# Redesigning an antibody Fv against a Vairimorpha necatrix homeobox protein

The target was a homeobox domain-containing protein from Vairimorpha necatrix.

Target sequence: MNNFLDDNTLAEALFGLIKLKKENKRYKPRSYTQVKEYVLFHTYERVQWPSLNLVEDLSVLLDLNINSIKWWFQKKRRNMTPEERKNKNCDDVDRKYLLYLYKWANVLNSEKK

Starting Fv, with heavy (HC) and light (LC) chains each numbered sequentially: VH: QVQLLESGAELARPGASVKLSCKASGYTFTYYSMQWVRQRPGQGLEWIGAIELYNGTIRYSQKFKGKATLTADTSSSTASMQLSSLASEDSAVYYCARTTPTNDYWGQGTSVTVSS VL: DIQMTQSPSSLSASLGGKVTITCKANQDIFELLAWYQHKPGKGPRLLIYYADSLQSGISSRFSGSGSGRDYSFSISNLEPEDAATYYCLQRRSPSNTFGGGTKLEIK

This is the structural model for those sequences.
Amino acid sequence: MNNFLDDNTLAEALFGLIKLKKENKRYKPRSYTQVKEYVLFHTYERVQWPSLNLVEDLSVLLDLNINSIKWWFQKKRRNMTPEERKNKNCDDVDRKYLLYLYKWANVLNSEKK
Amino acid sequence: QVQLLESGAELARPGASVKLSCKASGYTFTYYSMQWVRQRPGQGLEWIGAIELYNGTIRYSQKFKGKATLTADTSSSTASMQLSSLASEDSAVYYCARTTPTNDYWGQGTSVTVSS
Amino acid sequence: DIQMTQSPSSLSASLGGKVTITCKANQDIFELLAWYQHKPGKGPRLLIYYADSLQSGISSRFSGSGSGRDYSFSISNLEPEDAATYYCLQRRSPSNTFGGGTKLEIK
């Protein structure tokens, strides 16, 4: 029994709302490039070979198509040092962590004009 | 291996300025935040400011606007903080820290002593 | 700047016990809150980020909770090494703010 939703349930609800916004609207992308780059980079920091599920979550969160995200990760991997390649990380990243990155990226970009 | 090496202890007179440095190694300097924190003797931690090297943003606590100036030199992977118009209240240990969303790495601290 | 009220300012507890420390913000900080441990002569150590997420390598004896303006931090099964000063840090605003700190002594 839950008196309140946990963070994972809230993350699922947020993703659902983002999907609905995109389906319903005259979506007008603004300059979110630095927010998107921040989220992608700090996801890459934890997982250099993201699963399809993670790529799909990033696509929903960042309003980027799946191939753009796969290309972004592929491009980052080209710059890996030999040491980084030996320490390959294939862990996953859940939606709670993605929501955290998104919130924090927006804080960091709220002062920039 | 991430390392932050802070510059050595400073002794200054009231009204002077000092520049503290924090040399980073073991990571890609331009991808992360560098923050500055101080602790005066017998006091708690005070957040001073941060420089976001990824996007160039610099942030200050209201208390330290005009007192602290944060800069970075990417060619030497060095973050710096200049403290101006020093007063006895500025005597403290000053830390730099490289921060990520989930992890911090801290320098050893630099002591600044302002004596009349 | 967002103000953080941390309590208590000091605390004494027995080995094997449990302690709880609170921080209250003067506005909603949307779980963008961290908890730090600080021992004399060392830099601070991040324990918990995002209100309740344990930093890698930190014992599960440490925990965090809270939302909105009200946050709590607990240490269970106290050990002598837990004697330190603990701080919350809000990261909601671009100008971060530490709480006043809680000095924990182990009897």
């Amino acid at each position: 029994m839950n008196n309140f939703l946990d963070d994972n349930t809230l993350a699922e609800a947020l993703f659902g709302l983002i999907k609905l916004k995109k389906e319903n609207k005259r979506y007008k992308p603004r300059s979110y490039t630095q927010v998107k780059e921040y989220v992608l980079f700090h996801t890459y920091e934890r997982v250099q070979w993201p699963s399809l599920n993670l790529v799909e979550d990033l696509s929903v969160l960042l309003d980027l198509n799946i191939n753009s995200i796969k290309w972004w990760f592929q491009k980052k991997r080209r710059n890996m040092t030999p040491e980084e390649r030996k320490n390959k990380n294939c862990d996953d990243v859940d939606r709670k962590y993605l929501l955290y990155l998104y919130k924090w990226a927006n804080v960091l970009n709220s002062e920039k004009k | 291996q991430v390392q932050l090496l802070e510059s050595g202890a400073e002794l200054a007179r009231p009204g002077a300025s000092v520049k503290l440095s924090c040399k980073a190694s073991g990571y890609t300097f331009t991808y992360y935040s560098m923050q500055w924190v101080r602790q005066r003797p017998g006091q708690g931690l005070e957040w001073i400011g941060a420089i976001e090297l990824y996007n160039g943003t610099i942030r200050y606590s209201q208390k330290f606007k005009g007192k602290a100036t944060l800069t970075a030199d990417t060619s030497s992977s060095t973050a710096s903080m200049q403290l101006s118009s020093l007063a006895s209240e500025d005597s403290a240990v000053y830390y730099c820290a490289r921060t990520t969303p989930t992890n911090d790495y801290w320098g050893q601290g630099t002591s600044v002593t302002v004596s009349s | 700047d967002i103000q953080m009220t941390q309590s208590p300012s000091s605390l004494s507890a027995s080995l094997g016990g449990k302690v709880t420390i609170t921080c209250k913000a003067n506005q909603d900080i949307f779980e963008l809150l961290a908890w730090y441990q600080h021992k004399p002569g060392k830099g601070p150590r991040l324990l918990i980020y995002y209100a309740d997420s344990l930093q890698s390598g930190i014992s599960s004896r440490f925990s965090g909770s809270g939302s909105g303006r009200d946050y709590s931090f607990s240490i269970s099964n106290l050990e002598p090494e837990d004697a330190a000063t603990y701080y919350c840090l809000q990261r909601r605003s671009p100008s971060n703010t530490f709480g006043g700190g809680t000095k924990l002594e182990i009897k």

All structures here were modeled, and the effects on binding are computed estimates that no experiment has checked.

## 1. LC L32F

LC L32F ranked far worse than the starting design. The leucine, in CDR-L1, had rested against target Y100 and K103, and with phenylalanine there the Fv could not be placed reliably. The larger ring may have fitted poorly among these particular neighbors, though no dependable structure showed a clash.

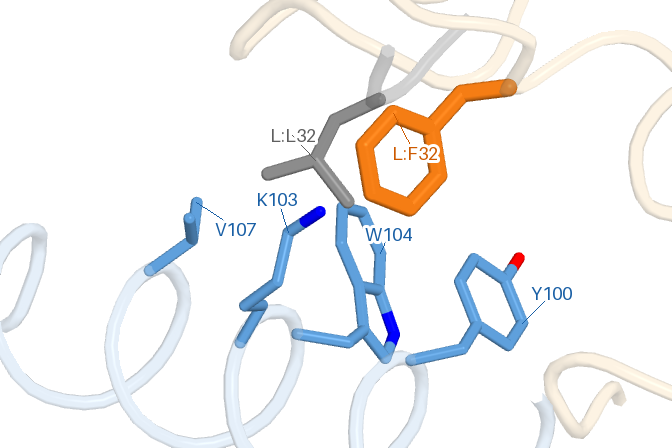
LC L32F, with the old side chain in gray, the new one in orange, and target Y100, K103, W104 and V107 in blue. The close-ups each come from a single predicted structure, whose polar contacts are dashed; the description keeps to bonds found in a majority of the models.

## 2. HC P101T

Predicted affinity was much lower with HC P101T. This CDR-H3 proline had nestled among target Y38, H42, Y100 and L101, with its backbone hydrogen-bonded to target Y100. The variant had no well-defined binding mode. Threonine frees the backbone and adds a hydroxyl, either of which could have upset the fit in this largely aromatic pocket.

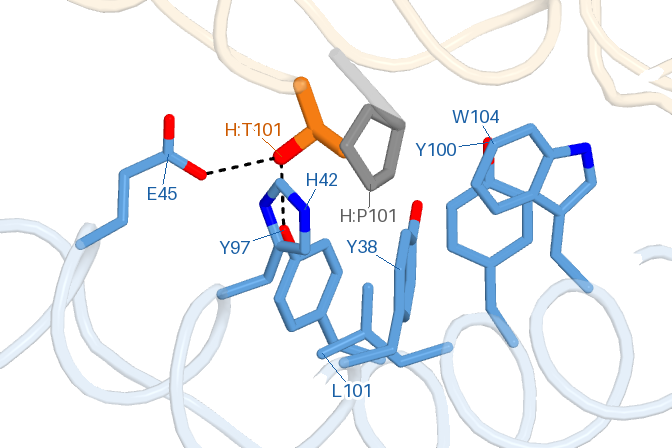
HC P101T among target Y38, H42, Y100 and L101.

## 3. HC N55R/T57Y and LC R92F/S93I

The combination of HC N55R/T57Y and LC R92F/S93I ranked worse. The original residues lay at the rim: in CDR-H2, HC N55 grazed target Q34 and N109 and HC T57 grazed target L108, while both CDR-L3 residues brushed target V107. The variant's placement was uncertain, so the contacts could not show which change hurt.

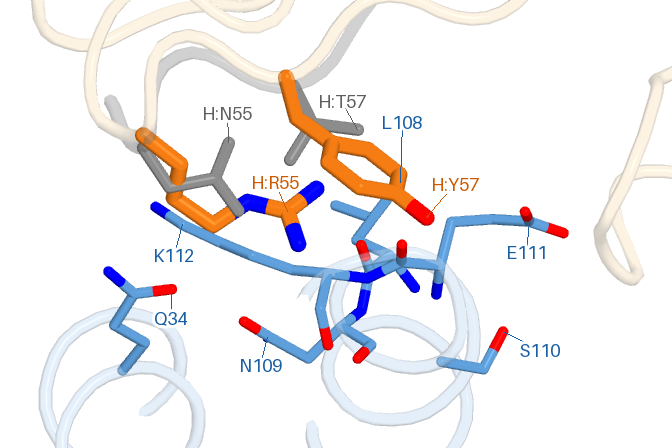
HC N55R/T57Y, overlaid on the earlier design's pose, near target Q34, L108 and N109.

## 4. HC Y54L/P101W and LC E31Q/R92Y

Together, HC Y54L/P101W and LC E31Q/R92Y gave a far lower predicted affinity, and no trustworthy complex emerged. The changes removed the HC Y54 hydrogen bond to target E37, the charge that paired LC E31 with target K103, and the pocket proline. Given variant 2, losing the proline was a plausible cause, but it was not isolated here.

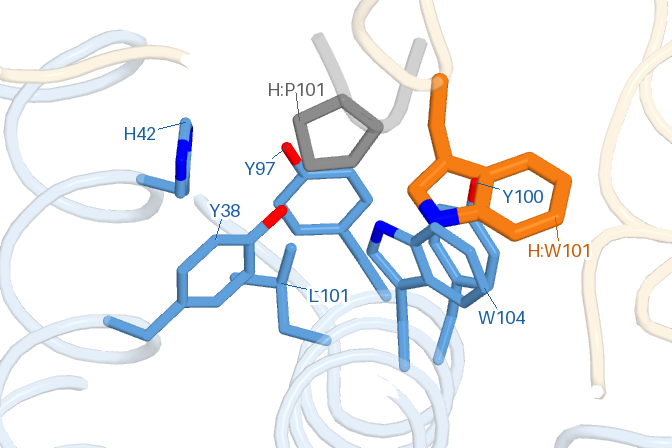
HC P101W, superimposed on the earlier design's pose, with target Y38, H42, Y100 and W104.

## 5. HC N55Q

HC N55Q left the ranking essentially unchanged, and the starting design remained the incumbent. Where asparagine had only skimmed target Q34 and N109, glutamine made a backbone hydrogen bond with Q34 and lay against target Y38 and N109. The cost of ordering and desolvating a flexible amide may have offset those gains.

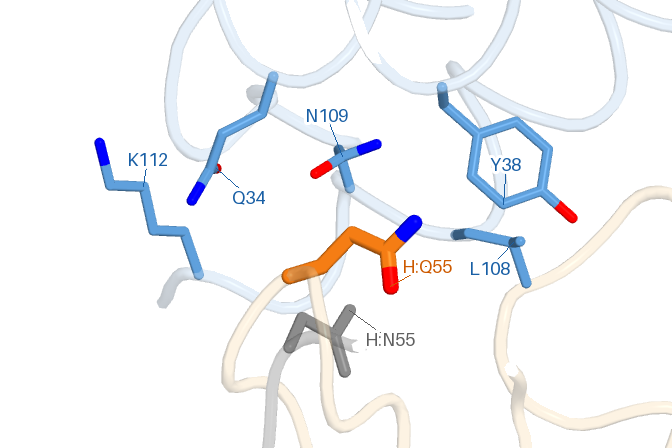
HC N55Q beside target Q34, Y38 and N109.

## 6. HC T100G

With HC T100G, the design ranked better and became the incumbent. The CDR-H3 threonine had made only glancing contact with target E45, and glycine was just as lightly engaged with target Y38 and W104. Elsewhere, LC Y49 gained packing against target Y97. Removing a branched side chain next to HC P101 perhaps let the loop, and the Fv with it, settle more comfortably.

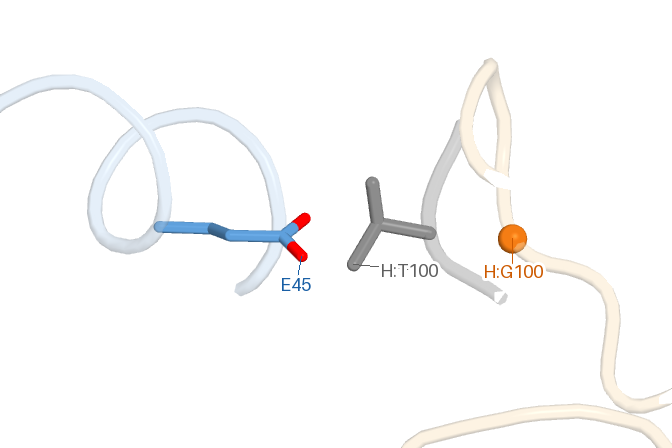
HC T100G near target E45.

## 7. LC F30M/Y49D/D52Y/P94V

LC F30M/Y49D/D52Y/P94V ranked far worse than the new incumbent. Framework residue LC Y49 had leaned on target Y97 and Y100 and hydrogen-bonded to target R46, while LC D52 formed a salt bridge with target K96. LC F30 had a backbone hydrogen bond to target K103, and LC P94 was marginal. The variant found no convincing orientation. Losing the aromatic packing and the charge pair probably mattered, although the changes could not be separated.

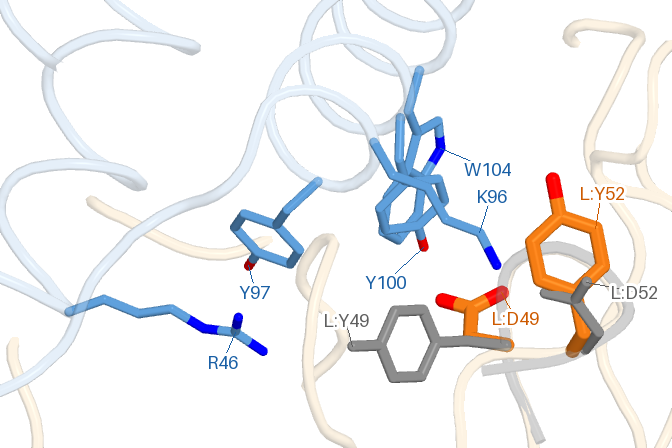
LC Y49D/D52Y, laid over the earlier design's pose, with target R46, K96, Y97 and Y100.

## 8. HC Y54F/T102V and LC L32F/R91Y

Predicted affinity was higher for HC Y54F/T102V with LC L32F/R91Y, and the whole set was carried forward. HC F54 kept the contact with target Y38 and added packing and a backbone hydrogen bond at target Q34. HC V102, like the threonine, touched target Y97. LC F32 lay against target Y100, W104 and V107, where leucine had met Y100 and K103. LC Y91 stayed on target W104 and gained a hydrogen bond to target Y100.

Farther off, HC T28 reached target F41 and HC Y31 engaged target E37. Lost were the polar links from LC F30 and E31 to target K103, and from HC N55 to target N109. No single change could take the credit. Since LC L32F alone had fared badly, its effect apparently depended on its surroundings.

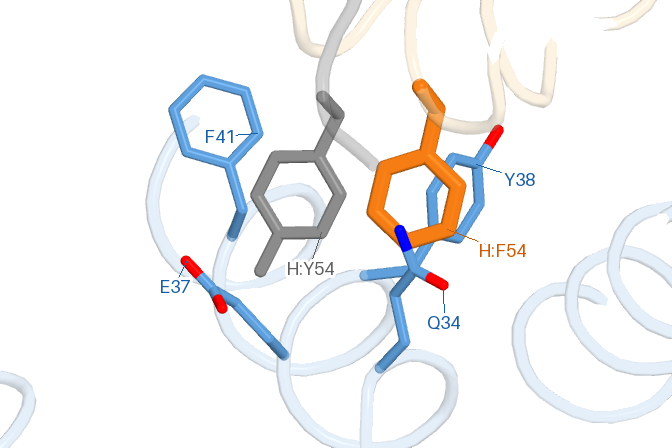
HC Y54F with target Q34, E37, Y38 and F41.

## 9. LC Y50F

LC Y50F ranked about level with the incumbent and was not kept. The CDR-L2 ring still sat against target Y100, but the hydrogen bond to target K103 went with the hydroxyl. That bond seemed to be worth little, as is common when water can satisfy a lysine equally well.

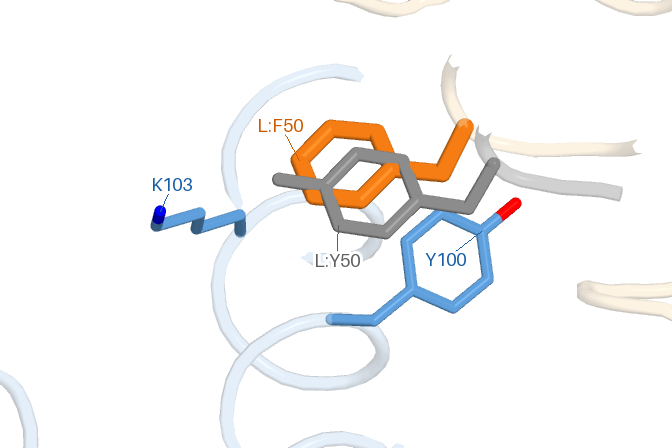
LC Y50F next to target Y100 and K103.

## 10. HC E52I

Predicted affinity hardly moved with HC E52I, so the glutamate stayed. Both side chains at this CDR-H2 position contacted target L108. In the variant, HC R59 also hydrogen-bonded to the backbone of target E111, and LC P94 met the same residue. Isoleucine looks the more natural partner for a leucine, and the contacts did not explain the lack of benefit.

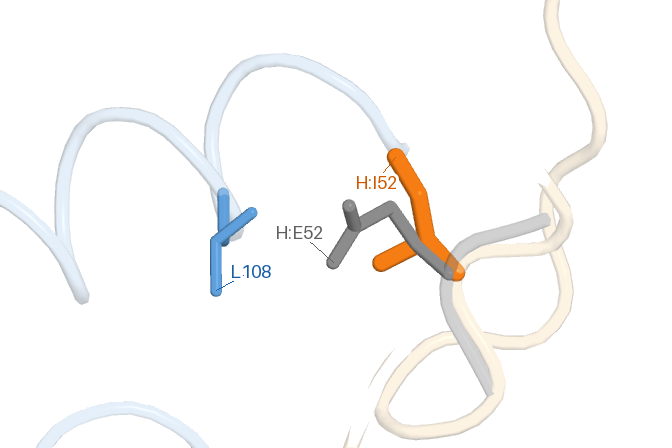
HC E52I beside target L108.

## 11. LC D52N

The LC D52N variant ranked much the same, and the incumbent stood. The CDR-L2 aspartate had paired with target K96 while lying close to the like charge of target D7. Asparagine hydrogen-bonded to both. Relief of the repulsion plausibly balanced the loss of the salt bridge.

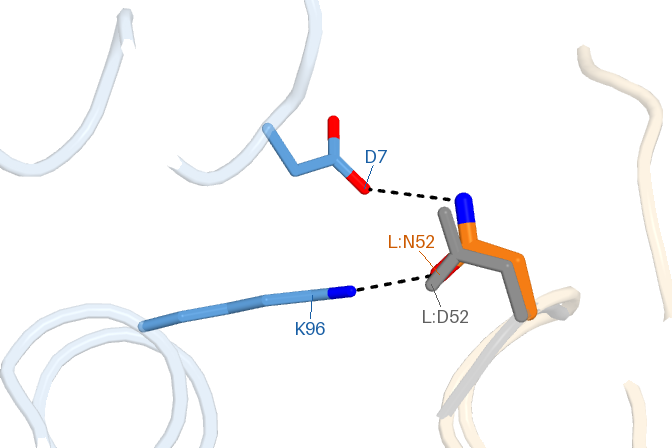
LC D52N with target D7 and K96.

## 12. LC S56H

LC S56H made no appreciable difference to predicted affinity and was set aside. Neither serine nor histidine at this CDR-L2 position held a persistent contact with the target, consistent with a site outside the working interface.

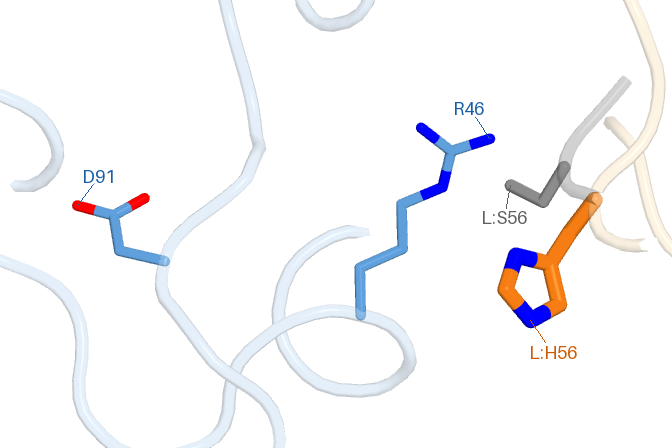
LC S56H, shown with target R46 and D91.

## 13. HC P101Q

HC P101Q ranked far worse. In the incumbent, proline still fitted against target Y38, H42 and L101 and kept its backbone hydrogen bond to target Y100. With glutamine, the complex could not be modeled with any certainty. A long polar side chain was presumably a poor substitute for a compact nonpolar ring.

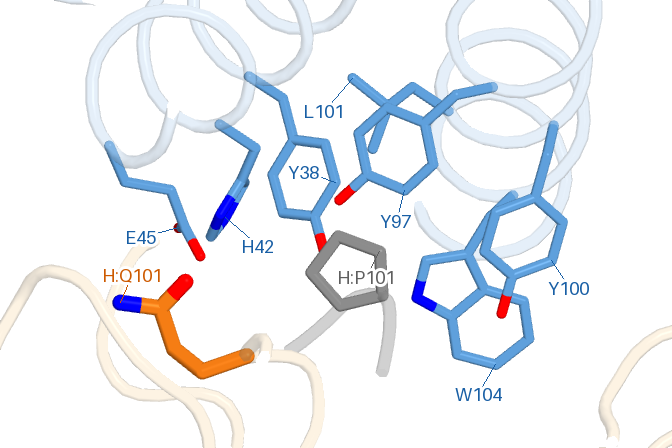
HC P101Q, overlaid on the earlier design's pose, among target Y38, H42, Y100 and L101.

## 14. HC P101M

With HC P101M, predicted affinity was far lower than the incumbent's. Methionine did find a place, touching target Y38, Y97, Y100, L101 and W104, but it lacked proline's contact with target H42 and its backbone hydrogen bond. Broad hydrophobic contact was evidently not enough. Taken with the other replacements, this suggested that proline's shape and backbone constraint were what counted.

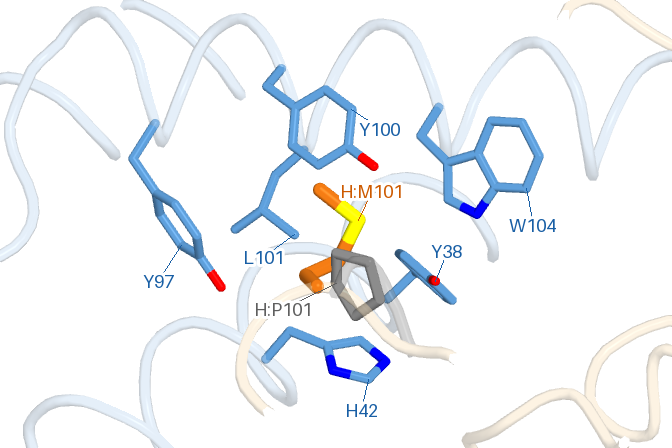
HC P101M amid target Y38, Y97, Y100, L101 and W104.

## 15. LC Y49L

The framework change LC Y49L ranked much worse. Tyrosine had spanned target Y97 and Y100, whereas leucine scarcely reached Y100. This pair of target tyrosines appeared to need the reach and flat face of a ring, which also made LC Y49D a likely contributor in variant 7.

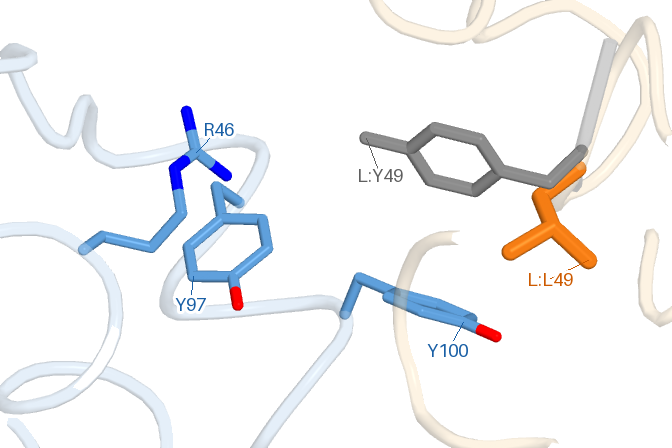
LC Y49L near target R46, Y97 and Y100.

## 16. LC S93E

LC S93E was roughly neutral in the ranking and was not adopted. The CDR-L3 serine had lightly touched target E111. Glutamate made no lasting contact, and the salt bridge between HC R59 and target E111 disappeared. The two acids may have avoided each other, at little apparent cost on this edge of the site.

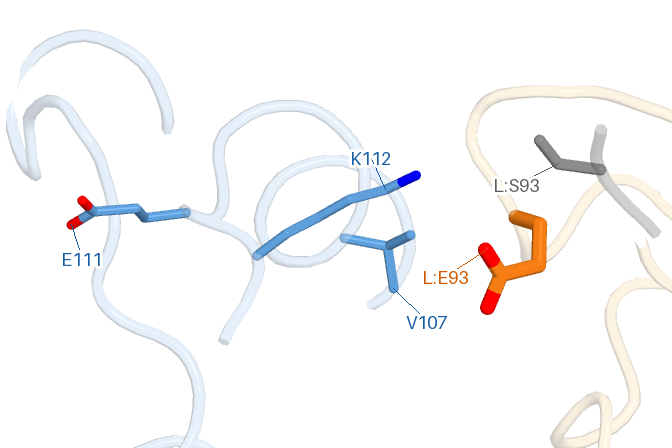
LC S93E with target V107, E111 and K112.

## 17. HC N55F

HC N55F gave a higher predicted affinity and was kept. In the incumbent, asparagine had hydrogen-bonded to the backbone of target L108. Phenylalanine traded that bond for packing against target Q34, Y38, A105, L108, N109 and K112, bridging two helical stretches. A rigid nonpolar ring probably filled this space more economically than glutamine had in variant 5, although the backgrounds differed.

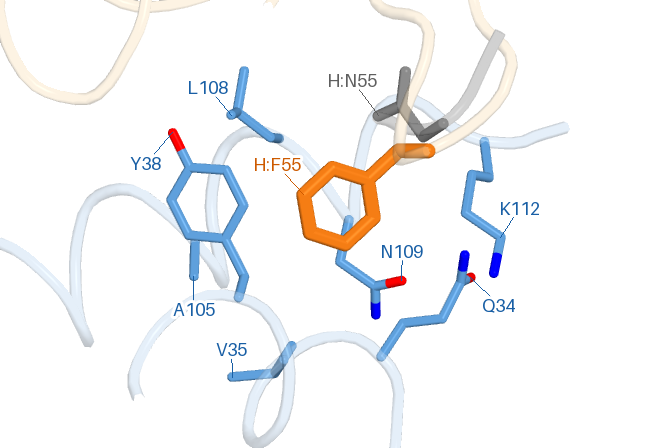
HC N55F among target Q34, Y38, A105, L108, N109 and K112.

## The final design

Variant 17 was the best overall, carrying HC Y54F/N55F/T100G/T102V and LC L32F/R91Y. It ranked far better than the starting design, and its interface was predicted with confidence.

Final sequence: VH: QVQLLESGAELARPGASVKLSCKASGYTFTYYSMQWVRQRPGQGLEWIGAIELFFGTIRYSQKFKGKATLTADTSSSTASMQLSSLASEDSAVYYCARTGPVNDYWGQGTSVTVSS VL: DIQMTQSPSSLSASLGGKVTITCKANQDIFEFLAWYQHKPGKGPRLLIYYADSLQSGISSRFSGSGSGRDYSFSISNLEPEDAATYYCLQYRSPSNTFGGGTKLEIK

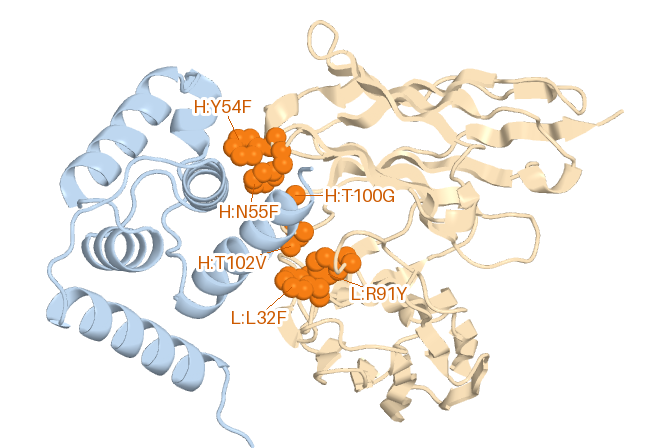
The final complex, with the target in pale blue, the Fv in pale orange, and side chains that differ from the start as orange spheres.

## What this target wants from a binder

The predictions favored ring-shaped side chains against the target's aromatic-rich helices. The clearest preferences were for proline at HC 101, seated against target Y38, H42 and L101, and tyrosine at LC 49, across target Y97 and Y100. Glycine at HC 100 and phenylalanine at HC 55 each improved the ranking as single changes. HC F54, HC V102, LC F32 and LC Y91 were favored as a group, with the LC rings covering target Y100 and W104. HC Y31 and Y32 engaged target E37, F41, H42 and E45 in the final model but were never varied.

The predictions were largely indifferent to the single changes tried at HC 52 and LC 50, 52, 56 and 93. They argued against replacing HC P101, even with a hydrophobic residue, against removing the ring at LC 49, and against introducing LC F32 without the changes that accompanied it.